# Editing a nanobody against RsfS

The target is ribosomal silencing factor RsfS from Phycisphaerae bacterium.

Target sequence: MGRRAVKAKKDARLREAMTAGAVTRTARRGTSNAQQAAALRLAVDSARVLADDRCEDVLVLDLRGLSGFCDYFVIATGTSDRQMRATCEHVEDLAADRGEKPFSRAGMDGSSWLILDFVDVVVHVFDSEHRDYYELETLWGDAPRIEWQR

Starting nanobody, numbered sequentially along the chain: QVQLVESGGGLVQAGGSLRLSCAASGSSFIVLGAGWYRQAPGKERELVAAINAGGTTKYADSVKGRFTISRDNAKNTVYLQMNSLKPEDTAVYYCNFELLVGSGRGVSYQEYWGKGTPVTVSS

Backbone model:
Amino acid sequence: MGRRAVKAKKDARLREAMTAGAVTRTARRGTSNAQQAAALRLAVDSARVLADDRCEDVLVLDLRGLSGFCDYFVIATGTSDRQMRATCEHVEDLAADRGEKPFSRAGMDGSSWLILDFVDVVVHVFDSEHRDYYELETLWGDAPRIEWQR
Amino acid sequence: QVQLVESGGGLVQAGGSLRLSCAASGSSFIVLGAGWYRQAPGKERELVAAINAGGTTKYADSVKGRFTISRDNAKNTVYLQMNSLKPEDTAVYYCNFELLVGSGRGVSYQEYWGKGTPVTVSS
Repeated sequence: MGRRAVKAKKDARLREAMTAGAVTRTARRGTSNAQQAAALRLAVDSARVLADDRCEDVLVLDLRGLSGFCDYFVIATGTSDRQMRATCEHVEDLAADRGEKPFSRAGMDGSSWLILDFVDVVVHVFDSEHRDYYELETLWGDAPRIEWQR
Repeated sequence: QVQLVESGGGLVQAGGSLRLSCAASGSSFIVLGAGWYRQAPGKERELVAAINAGGTTKYADSVKGRFTISRDNAKNTVYLQMNSLKPEDTAVYYCNFELLVGSGRGVSYQEYWGKGTPVTVSS
């Protein structure tokens, strides 16, 4: 699957997103100590779930003070479509046990890039080709990496 | 909502230089990548140059060594420096942004296109 095929899938997803509406993401980011602690815990525990499920190159980026998009990125490389879907479900289960569910999900069926959006924490699971293509973590090469391993 | 502002085109003699710029502004978004495409009359739009989040670049063979793409992440702006221009570079140039956009419906991938910037290279 070359870059042109990837672009075609992105274009289809863009058209779907544009027809879904124009309301900006306005969900309040956590400002209380409890909300900030919950976001950090979710980011760290999500990384651990992804790694336990055999995702590779798992990292947590602290974007506070660097981006208004969210507080933490969790980024991992999955090994197959099935494994990627299963590990994302496990992250959702982890979040649900804490009374949290994704504000949104993104990705394509049989997708090469899955996103779980918890507002303060955004989880990215790429296949290896798309991890290398986007190099998303390099946007914040100077951002602190949060230690997530036990 | 995201808006693009383009500048820098125009008429130039062969051998000359132009610098195009394209800035994205609006609500919460992350620039995943950016690029420049061009379309000459009667032809299909073609990639000229692209740059990803990490700064890795790609160029059409016809412009390698003459054109340079760069980005300023603080300004969400992409630039195309076009040197040693030839008449065959005459086209409308379109910037393109690949974004993650935060909306009231959540995070989504979106692709935005500039309105186009005419560049004419005379003999």

Every structure and outcome here is a computed view of the interface, with no laboratory measurement behind it.

## L100Y

Q: How does the nanobody fare with L100Y in CDR3?

A: It is inferior to the starting design by the score. L100 rests against the target's F69, whereas the tyrosine candidate cannot be placed reliably. A bulkier ring with a polar tip may not fit here. The starting design remains the incumbent.

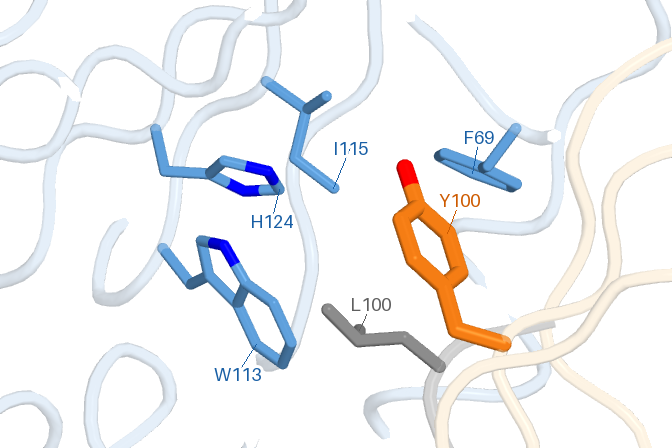
L100Y near target F69, W113, I115 and H124, with the old side chain gray, the new one orange and the target's residues blue. The close-ups each come from a single predicted structure, whose polar contacts are dashed; the description keeps to bonds found in a majority of the models.

## N52S

Q: What does N52S do in CDR2?

A: The candidate is about level with the incumbent, which stays. N52 hydrogen-bonds to the backbone of target Y133, while the shorter serine only grazes Y133 and E135. That bond seems dispensable.

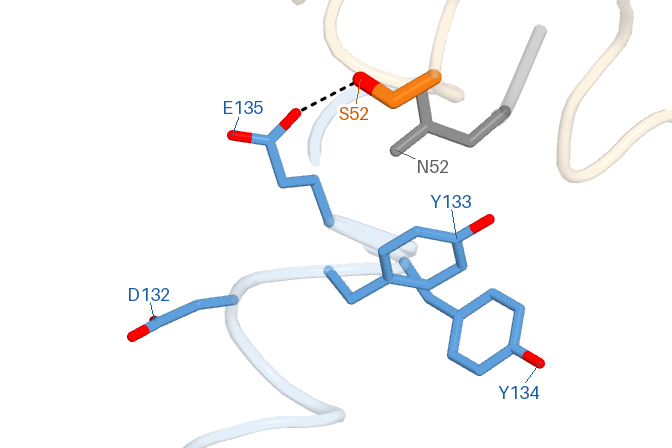
N52S beside target Y133, Y134 and E135.

## S28I

Q: What comes of S28I in CDR1?

A: This candidate is far superior by the score and becomes the incumbent. Serine hardly reaches the target's G68 and F69, but isoleucine packs against both. Covering that aromatic loop with a hydrophobic side chain probably helps. Binder G104 also gains a backbone-to-backbone hydrogen bond with target R25.

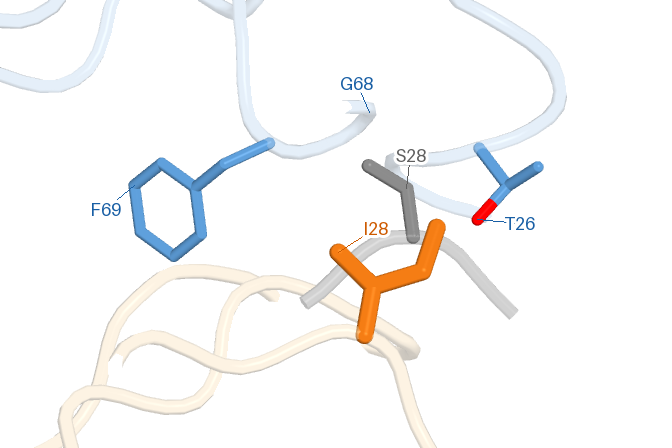
S28I near target T26, G68 and F69.

## A53W

Q: How does A53W in CDR2 compare?

A: By the score it is far inferior, and it is dropped. The small A53 sits against target L139, and with tryptophan no dependable pose emerges. There is probably too little room for an indole beside this helix.

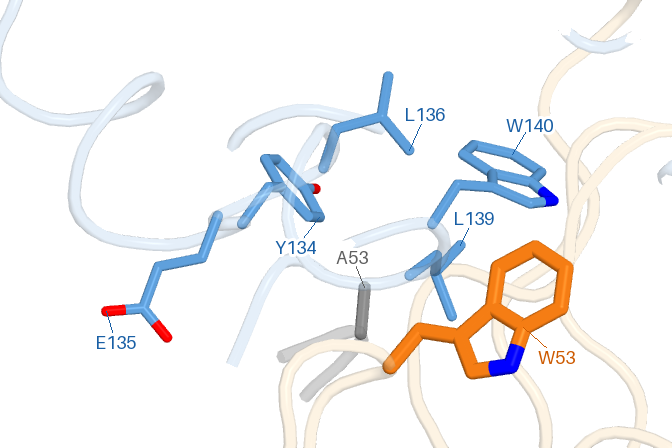
A53W laid onto the earlier pose, near target L136, L139 and W140.

## F29L

Q: What happens with F29L in CDR1?

A: The candidate is far inferior, so the incumbent stands. F29 only brushes target F69, yet leucine leaves the binding arrangement uncertain. So light a contact does not explain the loss, though the ring may help shape the binder's own loop.

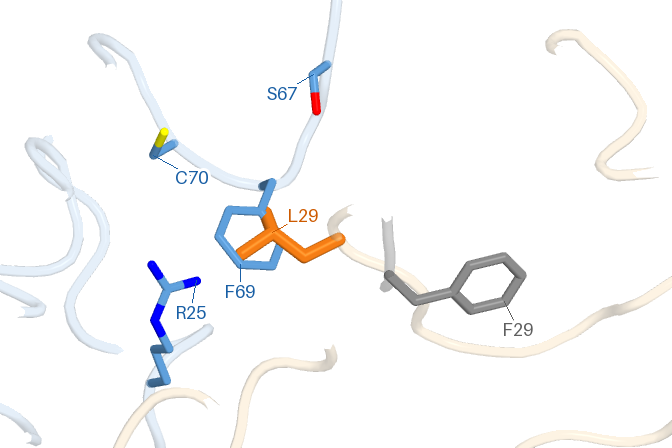
F29L laid onto the earlier pose, near target R25, F69 and C70.

## G102R

Q: Where does G102R in CDR3 leave the design?

A: It is superior by the score, and the new incumbent carries both S28I and G102R. Glycine offered a backbone hydrogen bond to target R25. Arginine packs against target A17, F69 and V119, hydrogen-bonds to the backbones of F69 and V119, and forms a salt bridge with D117.

The binder shifts, and its G104 loses the bond to R25. Arginine's long stem and charged tip appear to suit a site that combines nonpolar surface, backbone carbonyls and an acid.

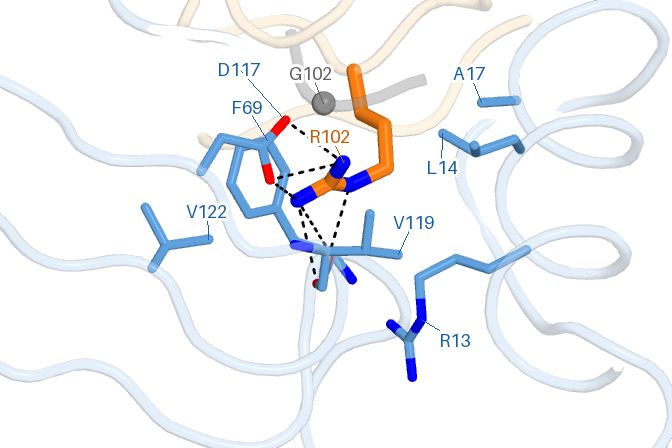
G102R, with the old binder laid onto the new pose, near target A17, F69, D117 and V119.

## V107I

Q: Does V107I in CDR3 change the standing?

A: No, it roughly ties with the incumbent and is not kept. Like valine, isoleucine lies against target F69 and D117 and hydrogen-bonds through its backbone to S104. It also reaches I115 and V122, while binder L100 picks up target W113. The extra packing brings no clear gain.

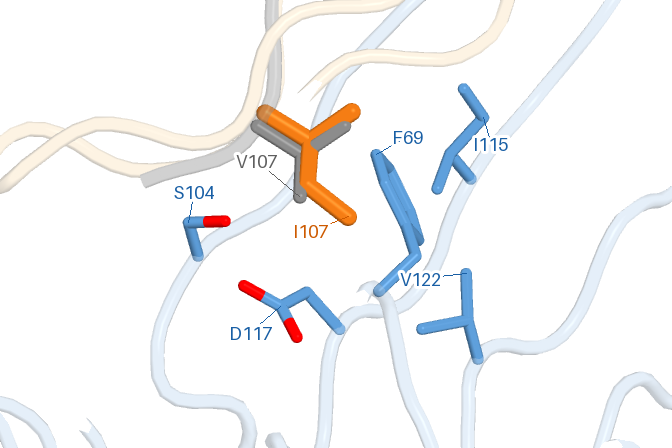
V107I among target F69, S104, I115, D117 and V122.

## G26S

Q: What is the effect of G26S in CDR1?

A: The score hardly separates it from the incumbent, which stays. Glycine skims the target's A20, G21 and A22, while serine makes a backbone-to-backbone hydrogen bond with G21. A bond to this loop seems to add little.

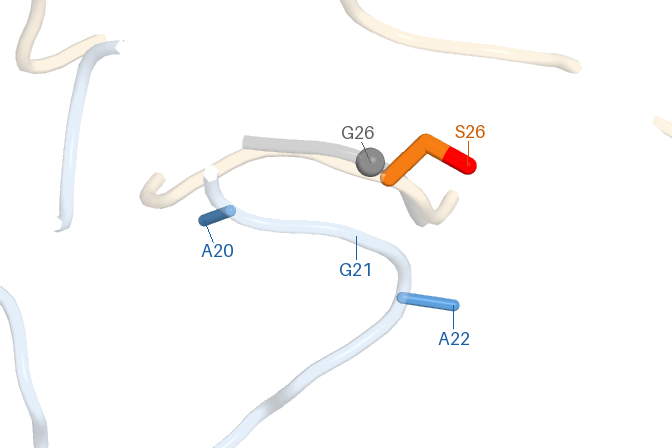
G26S beside target A20, G21 and A22.

## G54S

Q: How does G54S in CDR2 turn out?

A: It is about even and is not adopted. In the incumbent, G54 lies only loosely by target Y134, E135 and T138. Serine hydrogen-bonds to E135, packs against T138 and bonds to it through its own backbone.

Meanwhile, binder N52 and T56 lose their hydrogen bonds to target Y133 and E135, respectively, and binder L100 leaves target I115. The gains and losses may cancel.

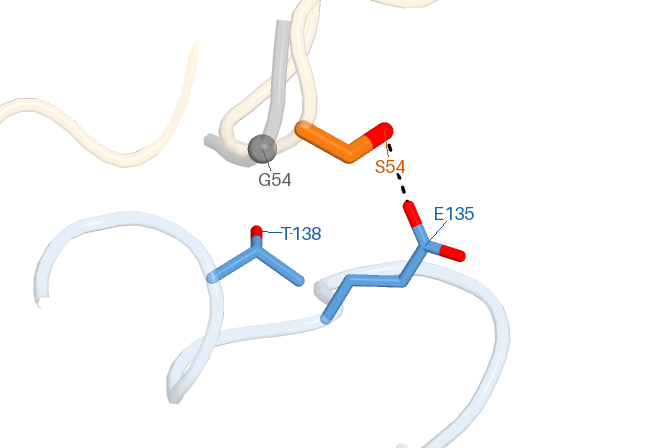
G54S beside target E135 and T138.

## R102L

Q: What follows from R102L in CDR3?

A: A far inferior candidate results, and R102 stays. Leucine packs against target R25 and F69 but cannot supply arginine's salt bridge or side-chain hydrogen bonds, a likely part of the cost. As the pose moves, binder I28 leaves target F69, and binder L100 trades target I115 for W113.

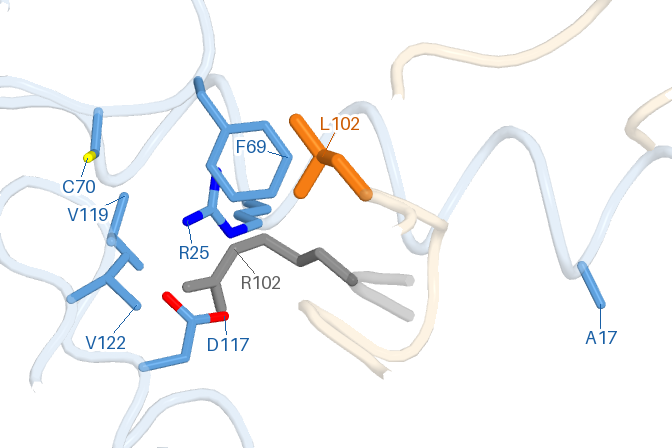
R102L near target A17, R25, F69, D117 and V119.

## G104A

Q: What does G104A bring to CDR3?

A: It is neither superior nor inferior to any clear degree, so glycine stays. Glycine has only glancing contact with target M18 and F103, while alanine's methyl settles against M18. That small hydrophobic contact appears tolerated but unimportant.

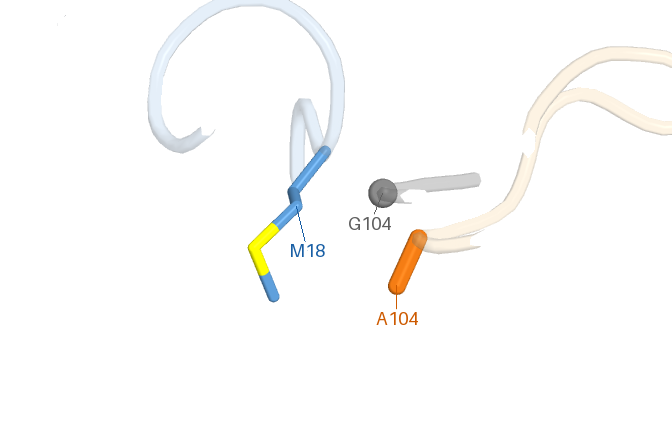
G104A beside target M18.

## R102V

Q: How does R102V in CDR3 measure up?

A: The score puts it far below the incumbent, and it is discarded. Valine, like leucine, meets target R25 and F69 and gives up arginine's polar network. In the altered pose, binder L100 swaps target I115 for W113, and binder V107 gains a backbone hydrogen bond to target D117. Nonpolar packing apparently cannot replace arginine.

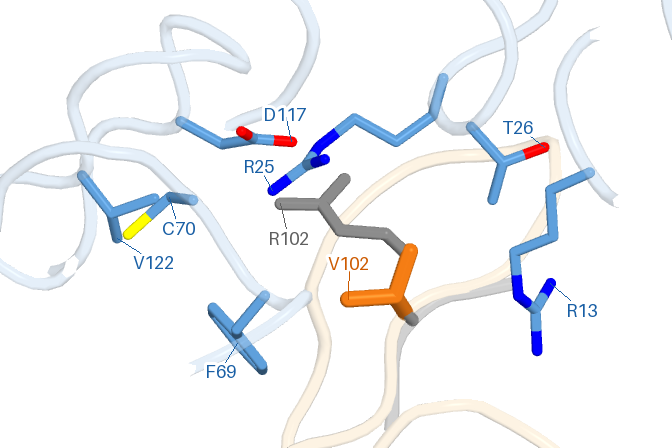
R102V near target R25, F69, D117 and V122.

## S103T

Q: What about S103T in CDR3?

A: The two designs are about equal, and the incumbent is retained. Serine only skirts target L14, A17 and F103, and threonine makes no consistent contact. This side chain probably contributes little to the interface.

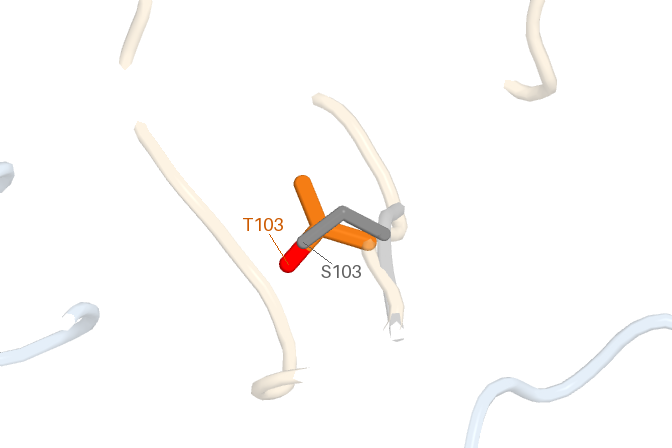
S103T, with the old binder laid onto the new pose and no target residue close enough to draw.

## R102K

Q: What is the verdict on R102K in CDR3?

A: Lysine is far inferior by the score, so arginine remains. It keeps the salt bridge to target D117, the hydrogen bonds to the F69 and V119 backbones, and the packing on F69. It loses the packing against A17 and V119, the binder shifts, and binder L100 gains target W113.

Positive charge alone therefore seems insufficient. Arginine's reach and flat guanidinium group may be what fit the site.

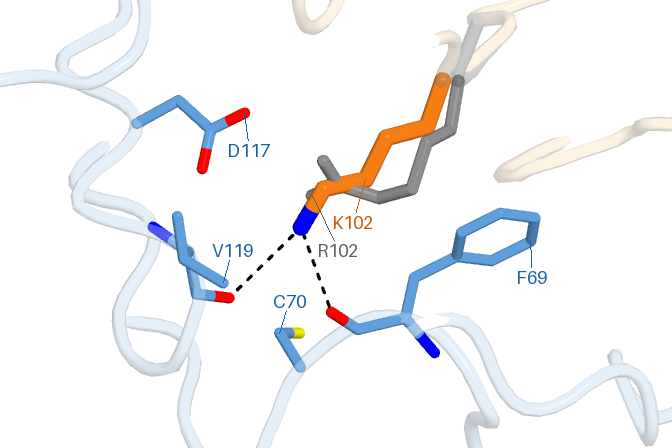
R102K, with the old binder laid onto the new pose, near target F69, D117 and V119.

## F29G

Q: Where does F29G in CDR1 land?

A: It proves inferior and is set aside. Both residues make only faint contact with target F69, but the pose changes: binder I28 loses F69, and binder L100 moves from target I115 to W113. This fits an indirect, loop-supporting role for F29, although the contacts do not explain why glycine costs less than leucine did.

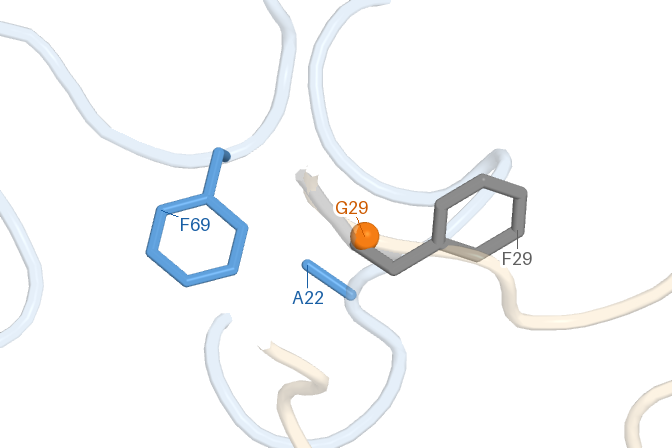
F29G near target A22 and F69.

## V107K

Q: What does V107K do in CDR3?

A: By the score, the incumbent is far superior and stays. Valine's packing against target F69 and D117 disappears, along with its backbone bond to S104. In a shifted pose, lysine merely brushes M18 and S104. A long, charged chain seems ill suited to a spot that accepts valine or isoleucine.

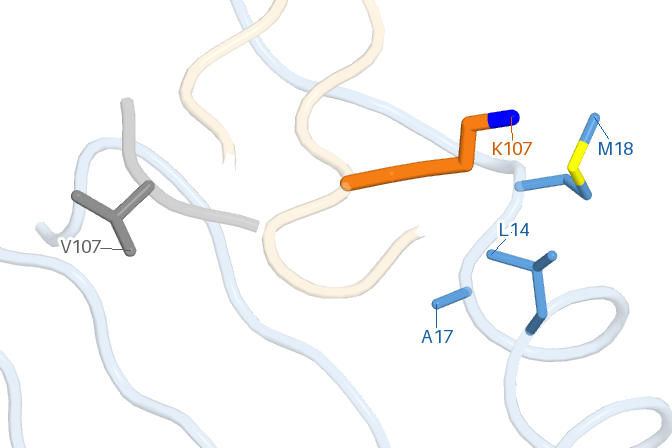
V107K, with the old binder laid onto the new pose, near target L14, A17 and M18.

## V107R

Q: How does the design respond to V107R in CDR3?

A: This candidate is far inferior, and valine is kept. R107 loses valine's backbone bond to target S104 but packs against F69, D117 and V119. It also hydrogen-bonds to the F69 and V119 backbones, and makes both a salt bridge and a bond from its own backbone to D117.

The pose shifts, however, and binder R102 loses its salt bridge to D117 and its bond to V119, gaining one to the backbone of target G68. The two arginines appear to compete for one site.

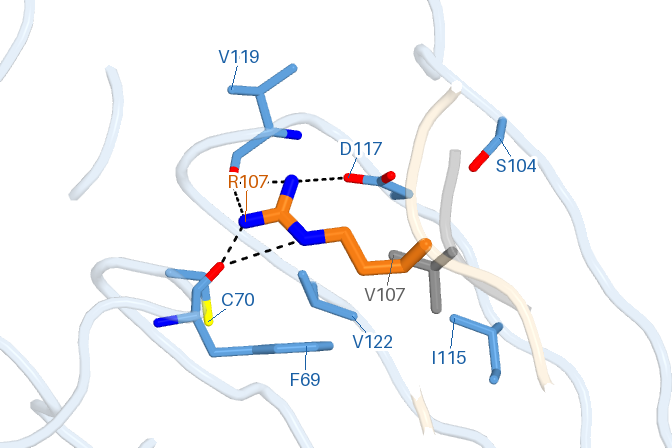
V107R among target F69, S104, D117 and V119.

## The resulting design

The best design carries S28I and G102R. It is far superior to the start by the score, and its interface is predicted with moderate confidence.

Final sequence: QVQLVESGGGLVQAGGSLRLSCAASGSIFIVLGAGWYRQAPGKERELVAAINAGGTTKYADSVKGRFTISRDNAKNTVYLQMNSLKPEDTAVYYCNFELLVRSGRGVSYQEYWGKGTPVTVSS

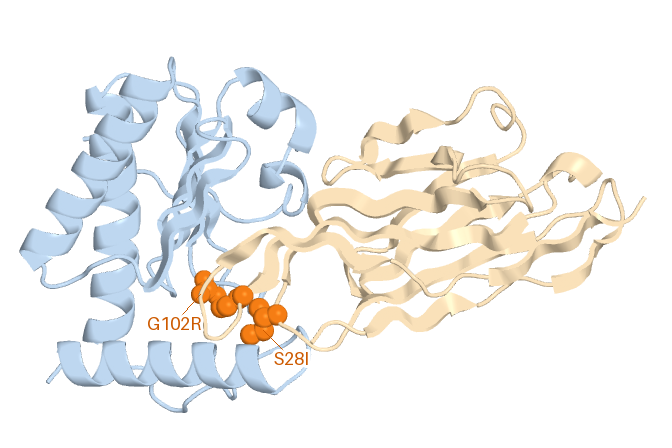
The final complex, with the target pale blue, the binder pale orange and the side chains changed by S28I and G102R as orange spheres.

## What RsfS wants from a binder

The predictions favor hydrophobic cover around target F69, supplied by binder I28, I30, L100 and V107. In the final pose, I28 also meets target E16 and A17, I30 reaches F73 and W140, and L100 reaches I115. Binder L32 covers target W113 and Y134, and binder Y109 rests on target M108, though edits at 30, 32 and 109 are untested.

At binder position 102 they favor arginine specifically, pairing with target D117 and bonding to the F69 and V119 backbones. Leucine, valine and even lysine are poor substitutes. Position 107 suits valine or isoleucine, position 53 a small residue against target L139, and position 29 its phenylalanine.

The predictions argue against tryptophan at binder position 53, tyrosine at 100 and a positive charge at 107. The modest edits tried at 26, 52, 54, 103 and 104 make little difference, even when they add a contact.